# Reading a mixed-charge surface: a nanobody against a bacterial CBS domain

The target is a CBS domain-containing protein from Bowmanella, and the site poses an awkward chemical problem. One strand offers the binder free backbone, but along it the basic R101 sits close to the acidic E103 and D104, followed by the greasy V105. Beside it runs the segment from T10 to Y14, where polar, nonpolar, basic and aromatic side chains follow one another. A binder has to match charge in one place and bury carbon a few ångströms away.

The poses and the changes in binding described here all came from computation; none was tested at the bench.

Target sequence: MRIGDLPLRTVIRYVKTTDTLETARQQMLKTNVSSLLVVDSQAAPKAILTSRDMLKVSSTEHVPIASLASRPLLTLSEDADMRQACSLMLEHGCHHVVVVRNEDVVGVLSSLDIVAYYLSL

The starting binder is a nanobody, numbered sequentially from its first residue.

Starting design: QVQLQESGGGLVQAGGSLRLSCAASGTELRLFIVGWYRQAPGKQREWVAGINPDGSSYYADFVKGRFTISRDNAKNTVFLQMNSLKPEDTAVYYCNRLRIESGSSGSPWGKGTQVTVSS

Co-folded model of the target and the binder:
């Protein structure tokens, strides 16, 4: 089973590296999502910001997103299998991976998506 | 080689409507996340709207229900229907697929299509 065959999360909400964590928090609340794709001024993906990241600061009001976006964006080919996705998440202690076809983003895979797949067997 | 071409811009009075088109060659747009972006003079390019492979769409907050993104797979074209236009919407509008940055160069942007909204 290729990860590209899963019903990936394709609804991607964006925030910019120059936005504040408050902007991101409001986006998550308004759209009922727990993660956002962080892009730079050229619209290139740089990170996935999660609701858990909000716990790392005492206030979101004036904290720029760039202050938390130091980790490399984890990507995986849509042709990868589930084991490769699990291994990557465990190795990096992350719960989200950007799925690509060549260099085009096709979605985001979460650890919960993997759990849902195994429950459907 | 993938190429995207924007069209449909023009001069319109405030409150008016325009429909922008993003036609692709060298690939099928339905396979990708496609976005509309805009850039006013002296400002950074900003995201406007996006459409996912499954057809679902999403919008920047400033759109506030005025714009609709859609796709026609037979024409390999993504559209942006823009209603209730305001002078603040004046910009060059671009479409592009969502891509990760490669080490050789970033994705080239097209020439865009100028939208001018007069009061």
């Amino acid at each position: 089973m290729r990860i590209g065959d899963l019903p990936l999360r394709t609804v991607i909400r964006y925030v910019k590296t120059t936005d504040t964590l408050e902007t991101a928090r409001q986006q998550m609340l308004k759209t009922n999502v727990s993660s956002l794709l962080v892009v730079d001024s050229q619209a290139a993906p740089k990170a996935i910001l999660t609701s858990r990241d909000m716990l790392k600061v005492s206030s979101t009001e004036h904290v720029p997103i760039a202050s938390l976006a130091s980790r490399p964006l984890l990507t995986l080919s849509e042709d990868a299998d589930m084991r490769q996705a699990c291994s990557l998440m465990l190795e990096h202690g992350c719960h989200h991976v950007v799925v690509v076809r060549n260099e085009d983003v096709v979605g985001v895979l979460s650890s919960l998506d993997i759990v849902a797949y195994y429950l459907s067997l | 080689q993938v190429q995207l071409q924007e069209s449909g811009g023009g001069l319109v009075q405030a409150g008016g409507s325009l429909r922008l088109s993003c036609a692709a060659s060298g690939t099928e747009l339905r396979l990708f996340i496609v976005g509309w972006y805009r850039q006013a003079p002296g400002k950074q390019r900003e995201w406007v709207a996006g459409i996912n492979p499954d057809g679902s769409s999403y919008y920047a907050d400033f759109v506030k229900g005025r714009f609709t993104i859609s796709r026609d797979n037979a024409k390999n074209t993504v559209f942006l229907q823009m209603n209730s236009l305001k002078p603040e919407d004046t910009a060059v509008y671009y479409c592009n697929r969502l891509r990760i940055e490669s080490g050789s160069s970033g994705s080239p942007w097209g020439k865009g299509t100028q939208v001018t909204v007069s009061s």

In its modelled pose, CDR3 lay along the target's strand, with backbone hydrogen bonds from L98 to V105 and from I100 to E103, while R97 and R99 faced the acids. CDR1 and CDR2 covered R101, V105 and the T10 to R13 stretch. Each variant below was built on the best design so far, and replaced it only if predicted to bind better.

## CDR1 and CDR2 over the T10 to Y14 segment

The first variant was I33R. I33, in CDR1, packed against the target's I12 and V105. The edit was predicted to weaken binding, and I33 stayed. The model gave no trustworthy placement for the variant, so there are no new contacts to read. A likely reason is that a long, charged side chain is a poor substitute for a nonpolar one between two aliphatic residues.

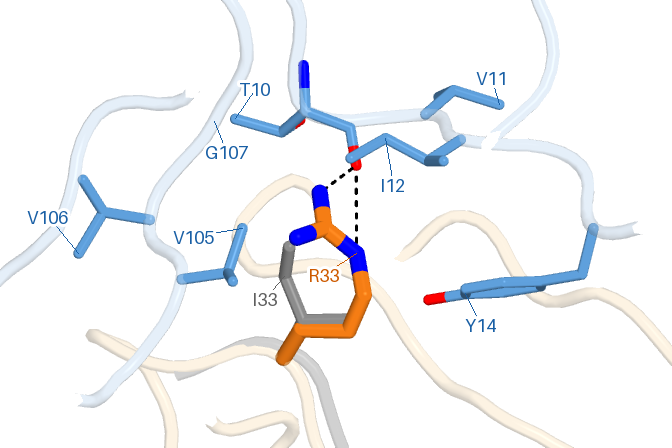
Close-up of I33R near the target's I12, V105 and G107, with the old side chain in gray, the new one in orange and the target's residues in blue. In every panel, a dashed line is a polar contact in that particular model; some don't hold up in repeat predictions, and the text doesn't count them.

Next came N52Y, in CDR2. The N52 side chain hydrogen-bonded to the backbone of the target's T10 and also packed on that residue. The variant was predicted to bind worse and was dropped. Again its pose was too uncertain to interpret, though tyrosine's bulk may not fit where the smaller asparagine sat.

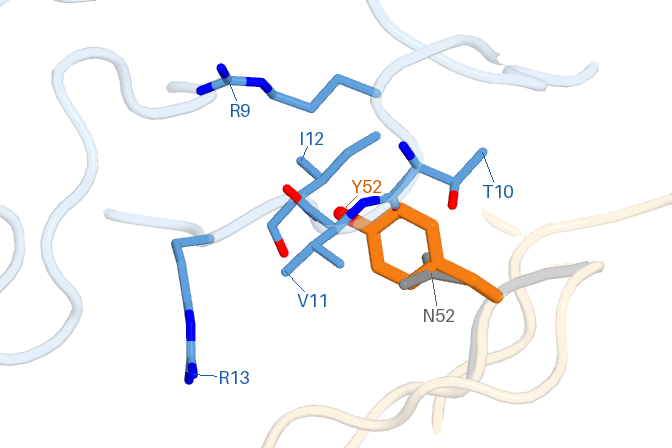
Close-up of N52Y, with the variant laid onto the earlier design's pose, near the target's T10, V11 and I12.

Y58H changed another CDR2 residue, one whose ring lay against the target's R13. This edit was predicted to strengthen binding, and H58 was kept. The histidine side chain hydrogen-bonded to the backbone of T10 and packed on V11, while I33 picked up contact with T10. The smaller, polar ring probably suited the exposed backbone here better than tyrosine did.

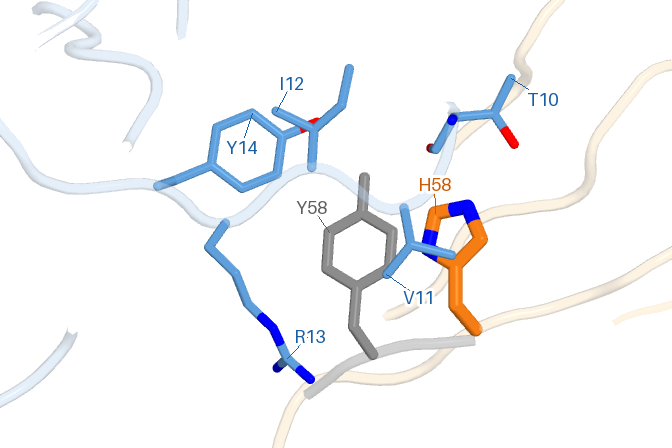
Close-up of Y58H near the target's T10, V11 and R13.

P53R followed, also in CDR2. P53 had no lasting contact with the target in the best design so far. The variant was predicted to bind better, so R53 joined H58. The new side chain packed on V106, F32 now touched R101 and V106, and the backbone of I33 paired with that of V105. Some contacts went the other way: L31 lost its backbone hydrogen bond to R101, and I33 and N52 moved off T10. The gain plausibly reflects arginine's reach, which proline lacks.

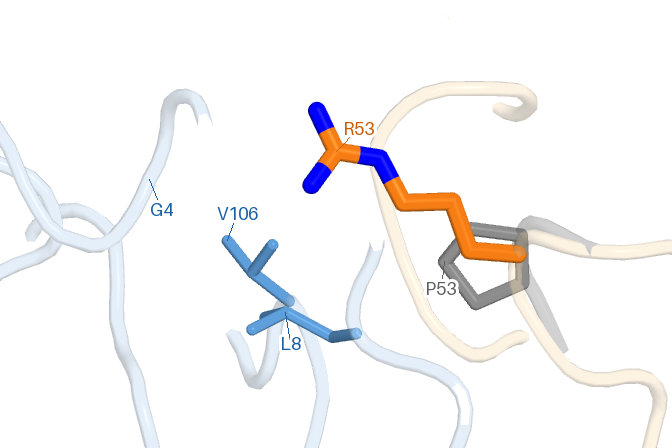
Close-up of P53R, with the old binder laid onto the new pose, near the target's G4, L8 and V106.

## CDR2 and CDR3 across the acidic strand

The next variant joined two edits, H58N + E101R. H58 by now made only light contact with the target's I12 and R13, and E101, in CDR3, sat near E103, acid against acid. Together the edits were predicted to improve binding, and both were kept. N58 hydrogen-bonded to the backbone of I12 and packed on Y14, while R101 formed a salt bridge with E103. W47 also gained a backbone hydrogen bond to S41. Replacing repulsion with attraction at position 101 is a natural explanation, but the two edits' shares cannot be separated.

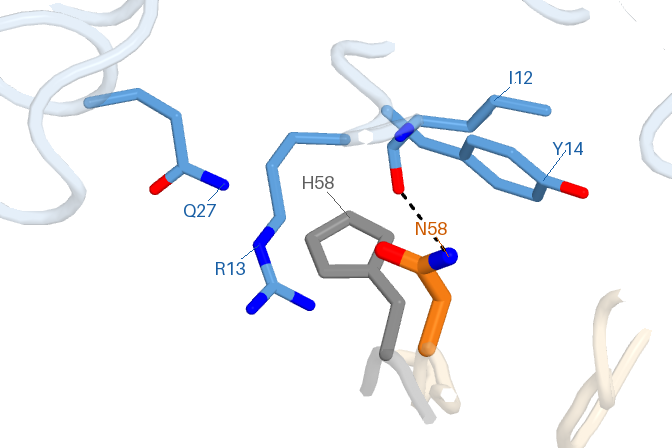
Close-up of H58N near the target's I12, R13 and Y14.

I33G returned to CDR1, where I33 packed on V105 and G107 and its backbone hydrogen-bonded to V105. The variant was predicted to bind much worse, and I33 remained. No dependable pose emerged. Glycine has no side chain to fill the space and makes the backbone more flexible, and either could account for the loss.

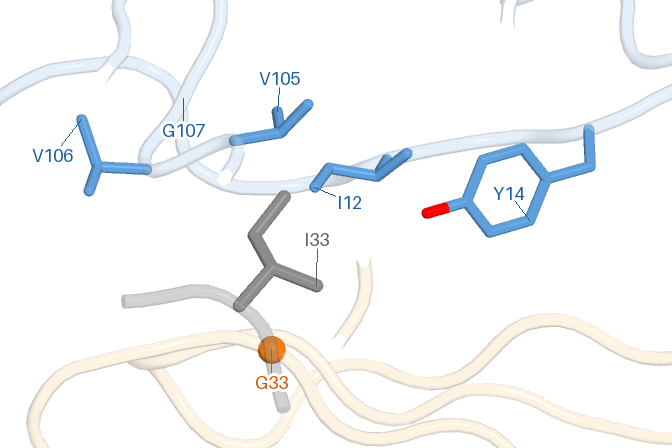
Close-up of I33G near the target's I12, V105 and G107.

R101D + S102Y altered two neighbours in CDR3. The binder's R101 held its salt bridge with the target's E103, and S102 hydrogen-bonded to D40. The pair was predicted to weaken binding and was set aside. D101 now made only slight contact with E103, Y102 packed on A44 instead of bonding to D40, and S107 lost its hydrogen bond to D104. Restoring an acid beside E103 probably hurt, but the tyrosine may share the blame.

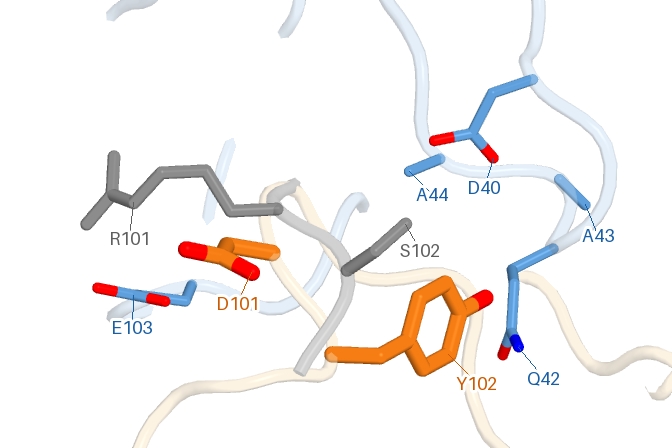
Close-up of S102Y and R101D near the target's D40, A44 and E103.

R99Y tested the CDR3 arginine that formed a salt bridge with the target's D104. Binding was predicted to be far weaker, so R99 stayed. Y99 packed on E103 but left D104 without that ionic partner, and F32 lost its contact with V106. Losing a positive charge between two acids is the likeliest cause.

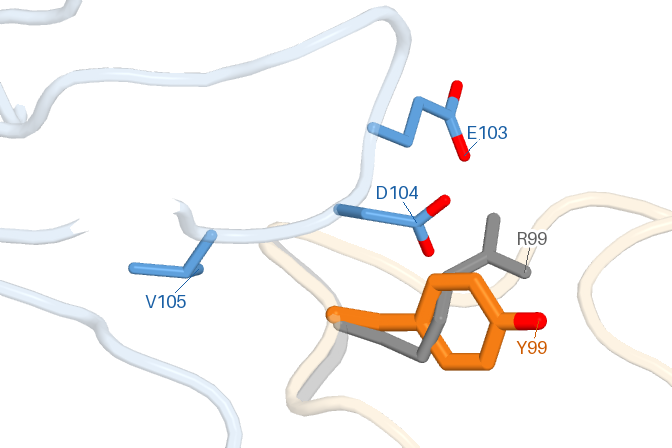
Close-up of R99Y near the target's E103, D104 and V105.

## The aromatic at position 32 and its surroundings

F32I + S107F paired a CDR1 edit with a CDR3 one. F32 lay across the target's R101, D104 and V106, and S107 hydrogen-bonded to D104. The variant was predicted to bind worse, and neither edit was kept. I32 touched only D104. F107 packed on Q42, A43 and A44, but W47 lost its backbone hydrogen bond to S41. Isoleucine's smaller, non-aromatic surface may cover this patch less well, though this pair alone cannot say which edit did the harm.

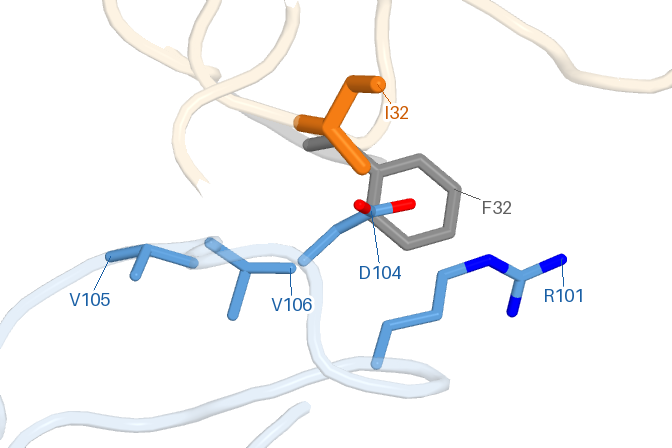
Close-up of F32I near the target's R101, D104 and V106.

I33V + S104N made a gentle change at position 33, where I33 packed on V105 and G107, and another in CDR3, where S104 lightly met E103. Predicted binding was about the same, so the best design so far was unchanged. V33 kept its packing and backbone hydrogen bond to V105 but lost G107, N104 had no lasting contact, and L98 left Y14 and P45. Valine is also branched and nonpolar, which may be why so little changed.

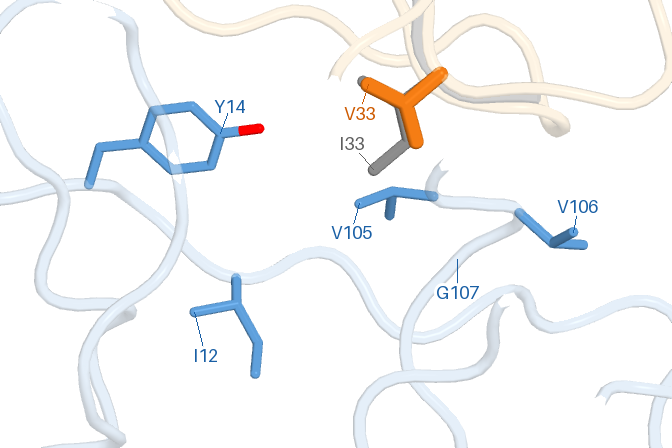
Close-up of I33V near the target's I12, V105 and G107.

R101Y replaced the binder arginine paired with the target's E103. Here too, predicted binding hardly moved, and R101 was retained. Y101 only grazed A44 and E103, so the salt bridge was gone without a clear penalty. That bridge, at the edge of CDR3, seems to add little by itself.

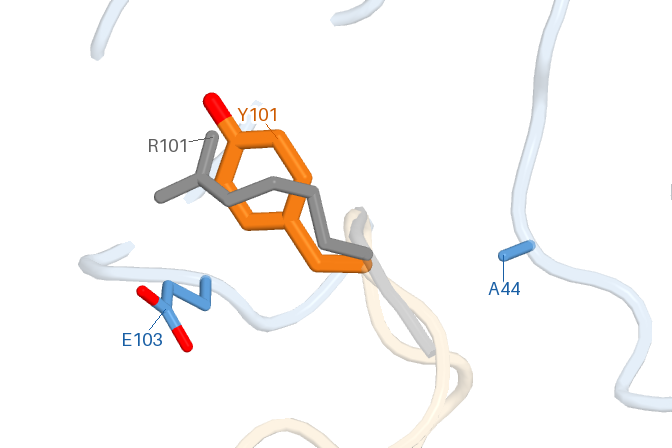
Close-up of R101Y near the target's A44 and E103.

F32Y kept the ring at position 32, which packed on R101, D104 and V106, and added a hydroxyl. The variant was predicted to bind worse, and F32 stayed. Y32 still packed on R101 and D104 but no longer on V106, and S102 lost its hydrogen bond to D40. The extra polar group may be unwelcome next to a valine.

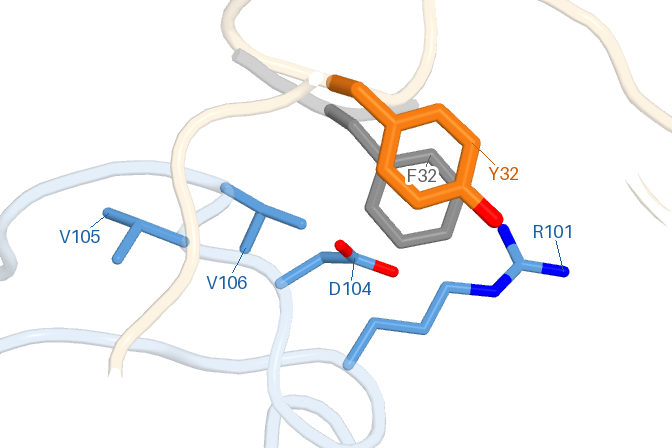
Close-up of F32Y near the target's R101, D104 and V106.

E28D shortened an acidic side chain in CDR1 that had no steady contact with the target. It too was predicted to weaken binding, and E28 was kept. D28 touched nothing either, although F32 lost V106 and S107 lost its bond to D104. The charge was unchanged, and the contacts do not explain why such a remote edit should matter.

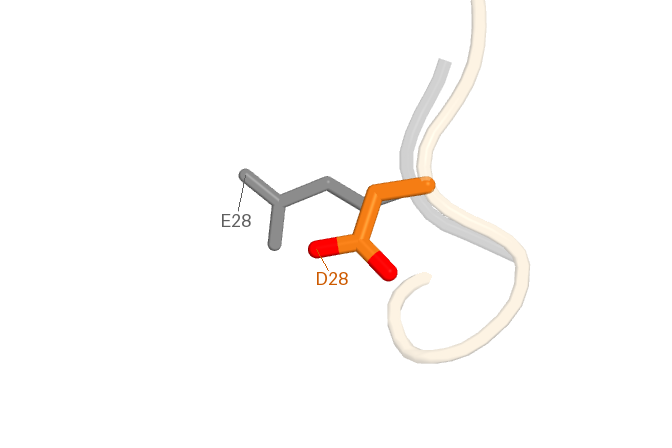
Close-up of E28D, where no target residue is close enough to be drawn.

## The CDR3 arm and the tip of CDR1

S102F acted alone on the CDR3 serine that hydrogen-bonded to the target's D40. Binding was predicted to suffer, and the serine remained. F102 packed on A44, R99 packed on both E103 and D104, and L98 came away from Y14 and P45. Phenylalanine cannot replace the hydrogen bond to an acid, which may outweigh the added packing.

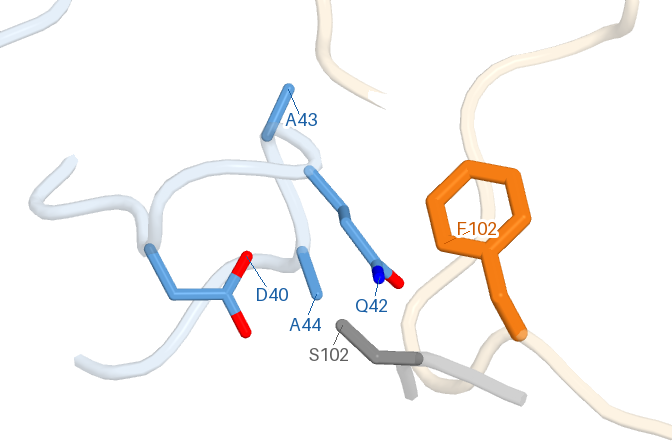
Close-up of S102F near the target's D40, Q42 and A44.

F32I was then tried by itself, against the same packing on R101, D104 and V106. The variant was predicted to bind worse, so F32 held its place. I32 kept only D104. New salt bridges joined R53 to E78 and the binder's D61 to K30, yet W47 lost its contacts with S41 and A43. The result shows that isoleucine is unfavorable here even without S107F, consistent with a need for a broad aromatic surface.

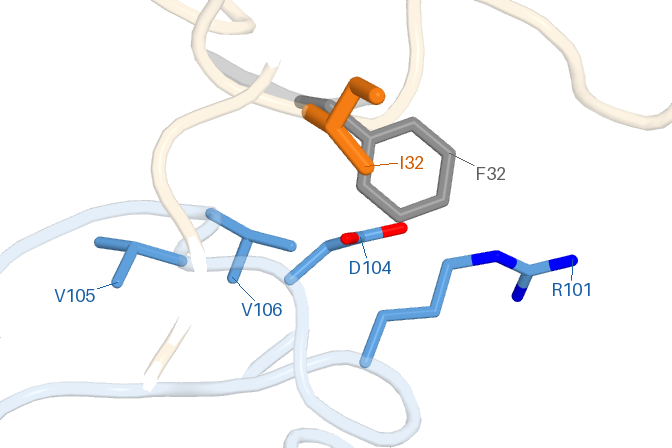
Close-up of F32I near the target's R101, D104 and V106.

L31E introduced an acid at the tip of CDR1, where L31 made slight contact with the target's R101 and V106. The outcome was weaker predicted binding, and the edit was rejected. E31 did form a salt bridge with R101, but R53 now lay close to R101, like charge against like, and W47 again lost S41 and A43. The new attraction probably did not repay those costs.

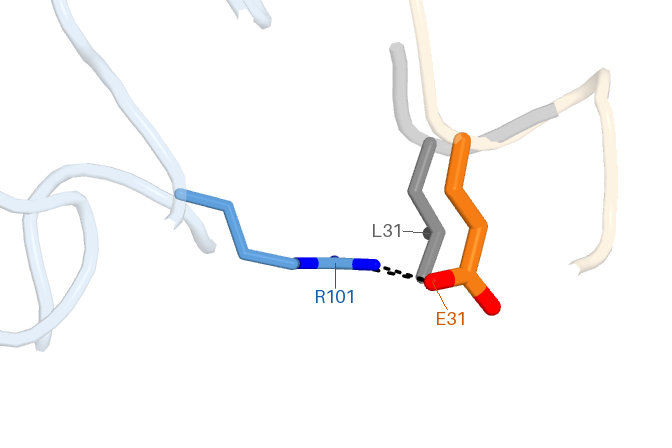
Close-up of L31E near the target's R101.

N58Q lengthened the CDR2 side chain that hydrogen-bonded to the backbone of I12 and packed on Y14. The variant was predicted to bind far worse, and N58 stayed. Oddly, Q58 bonded to the backbone of both I12 and Y14 and packed on R13 and Y14. Elsewhere, I33 lost its backbone bond to V105 and L98 lost A43. The longer side chain may have disturbed the fit, but its own contacts give no sign of so large a loss.

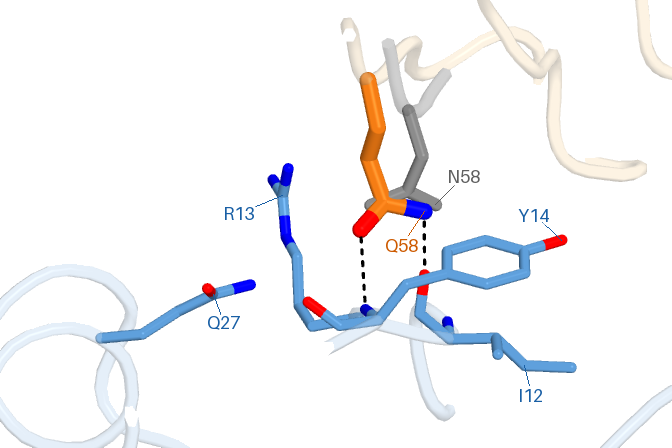
Close-up of N58Q near the target's I12, R13 and Y14.

L31R placed a base at the same CDR1 tip, again replacing a leucine that only skimmed R101 and V106. This variant was predicted to strengthen binding, and R31 was adopted. It formed salt bridges with D5 and E78, despite lying near the like-charged R2. N52 gained a side-chain hydrogen bond to the backbone of I12, and R53 bonded to the backbone of L6 and packed on L8. Attraction to two acids is the probable benefit.

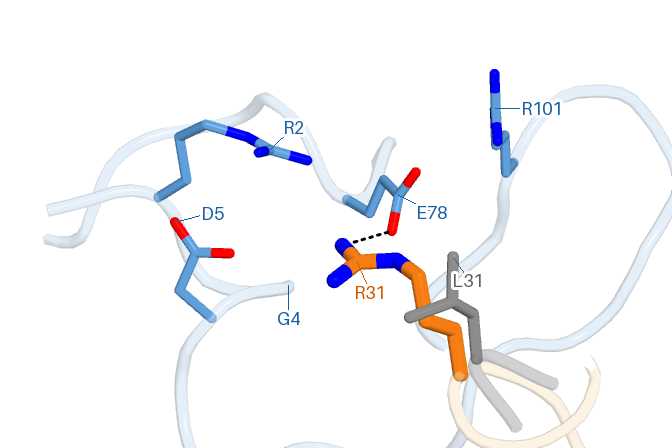
Close-up of L31R near the target's R2, D5 and E78.

F32Y + S104R revisited position 32, still packed on R101, D104 and V106, and changed S104, which packed on E103. Together they were predicted to weaken binding, and neither was kept. Y32 lost V106 once more, R104 found no steady partner, and the hydrogen bonds from S102 to D40 and from S107 to D104 disappeared. F32Y had already looked unfavorable alone, so the effect of R104 remains unclear.

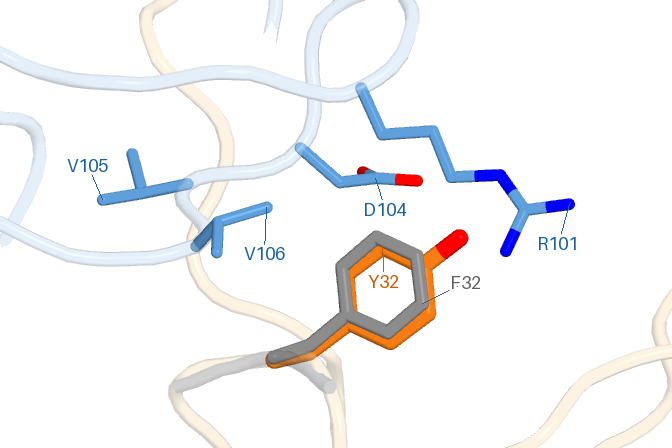
Close-up of F32Y near the target's R101, D104 and V106.

The overall best was therefore the design carrying L31R, P53R, Y58N (reached through histidine) and E101R, predicted to bind far better than the start.

Final design: QVQLQESGGGLVQAGGSLRLSCAASGTELRRFIVGWYRQAPGKQREWVAGINRDGSSNYADFVKGRFTISRDNAKNTVFLQMNSLKPEDTAVYYCNRLRIRSGSSGSPWGKGTQVTVSS

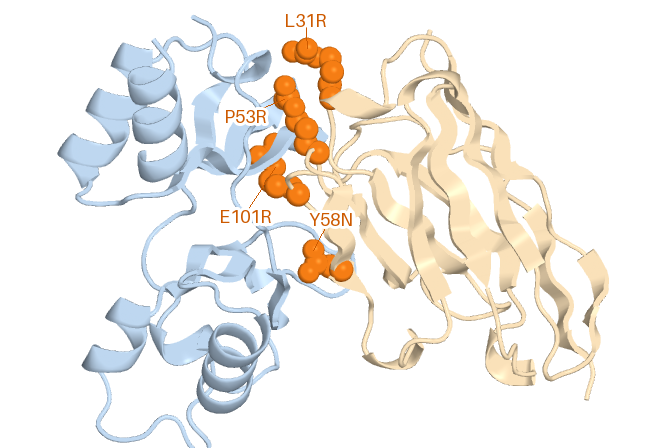
The whole final complex, with the target in pale blue, the binder in pale orange and the side chains that differ from the start as orange spheres.

## What this target wants from a binder

The predictions favor a nonpolar, branched side chain at position 33, against V105: isoleucine served well and valine, tried with S104N, about equally, whereas arginine and glycine did not. Position 32 favors phenylalanine over isoleucine or tyrosine, to cover R101, D104 and V106.

Around that core, charge should follow the target's acids. Arginine is favored at 31, facing D5 and E78, and at 99, facing D104. At 101 the case is softer: arginine arrived together with H58N, and tyrosine did about as well, but an acid beside E103 is best avoided. At 53, arginine's reach is favored over proline.

Where the target offers backbone or a lone acid, compact polar residues look best. Asparagine at 52 was preferred to tyrosine. At 58 it was far better than glutamine, though its advantage over histidine was seen only alongside E101R. Serine at 102, near D40, is favored over phenylalanine, and probably over tyrosine. The general caution is against bulk at these polar positions, and against counting a new contact as a gain before checking what the rest of the interface gave up.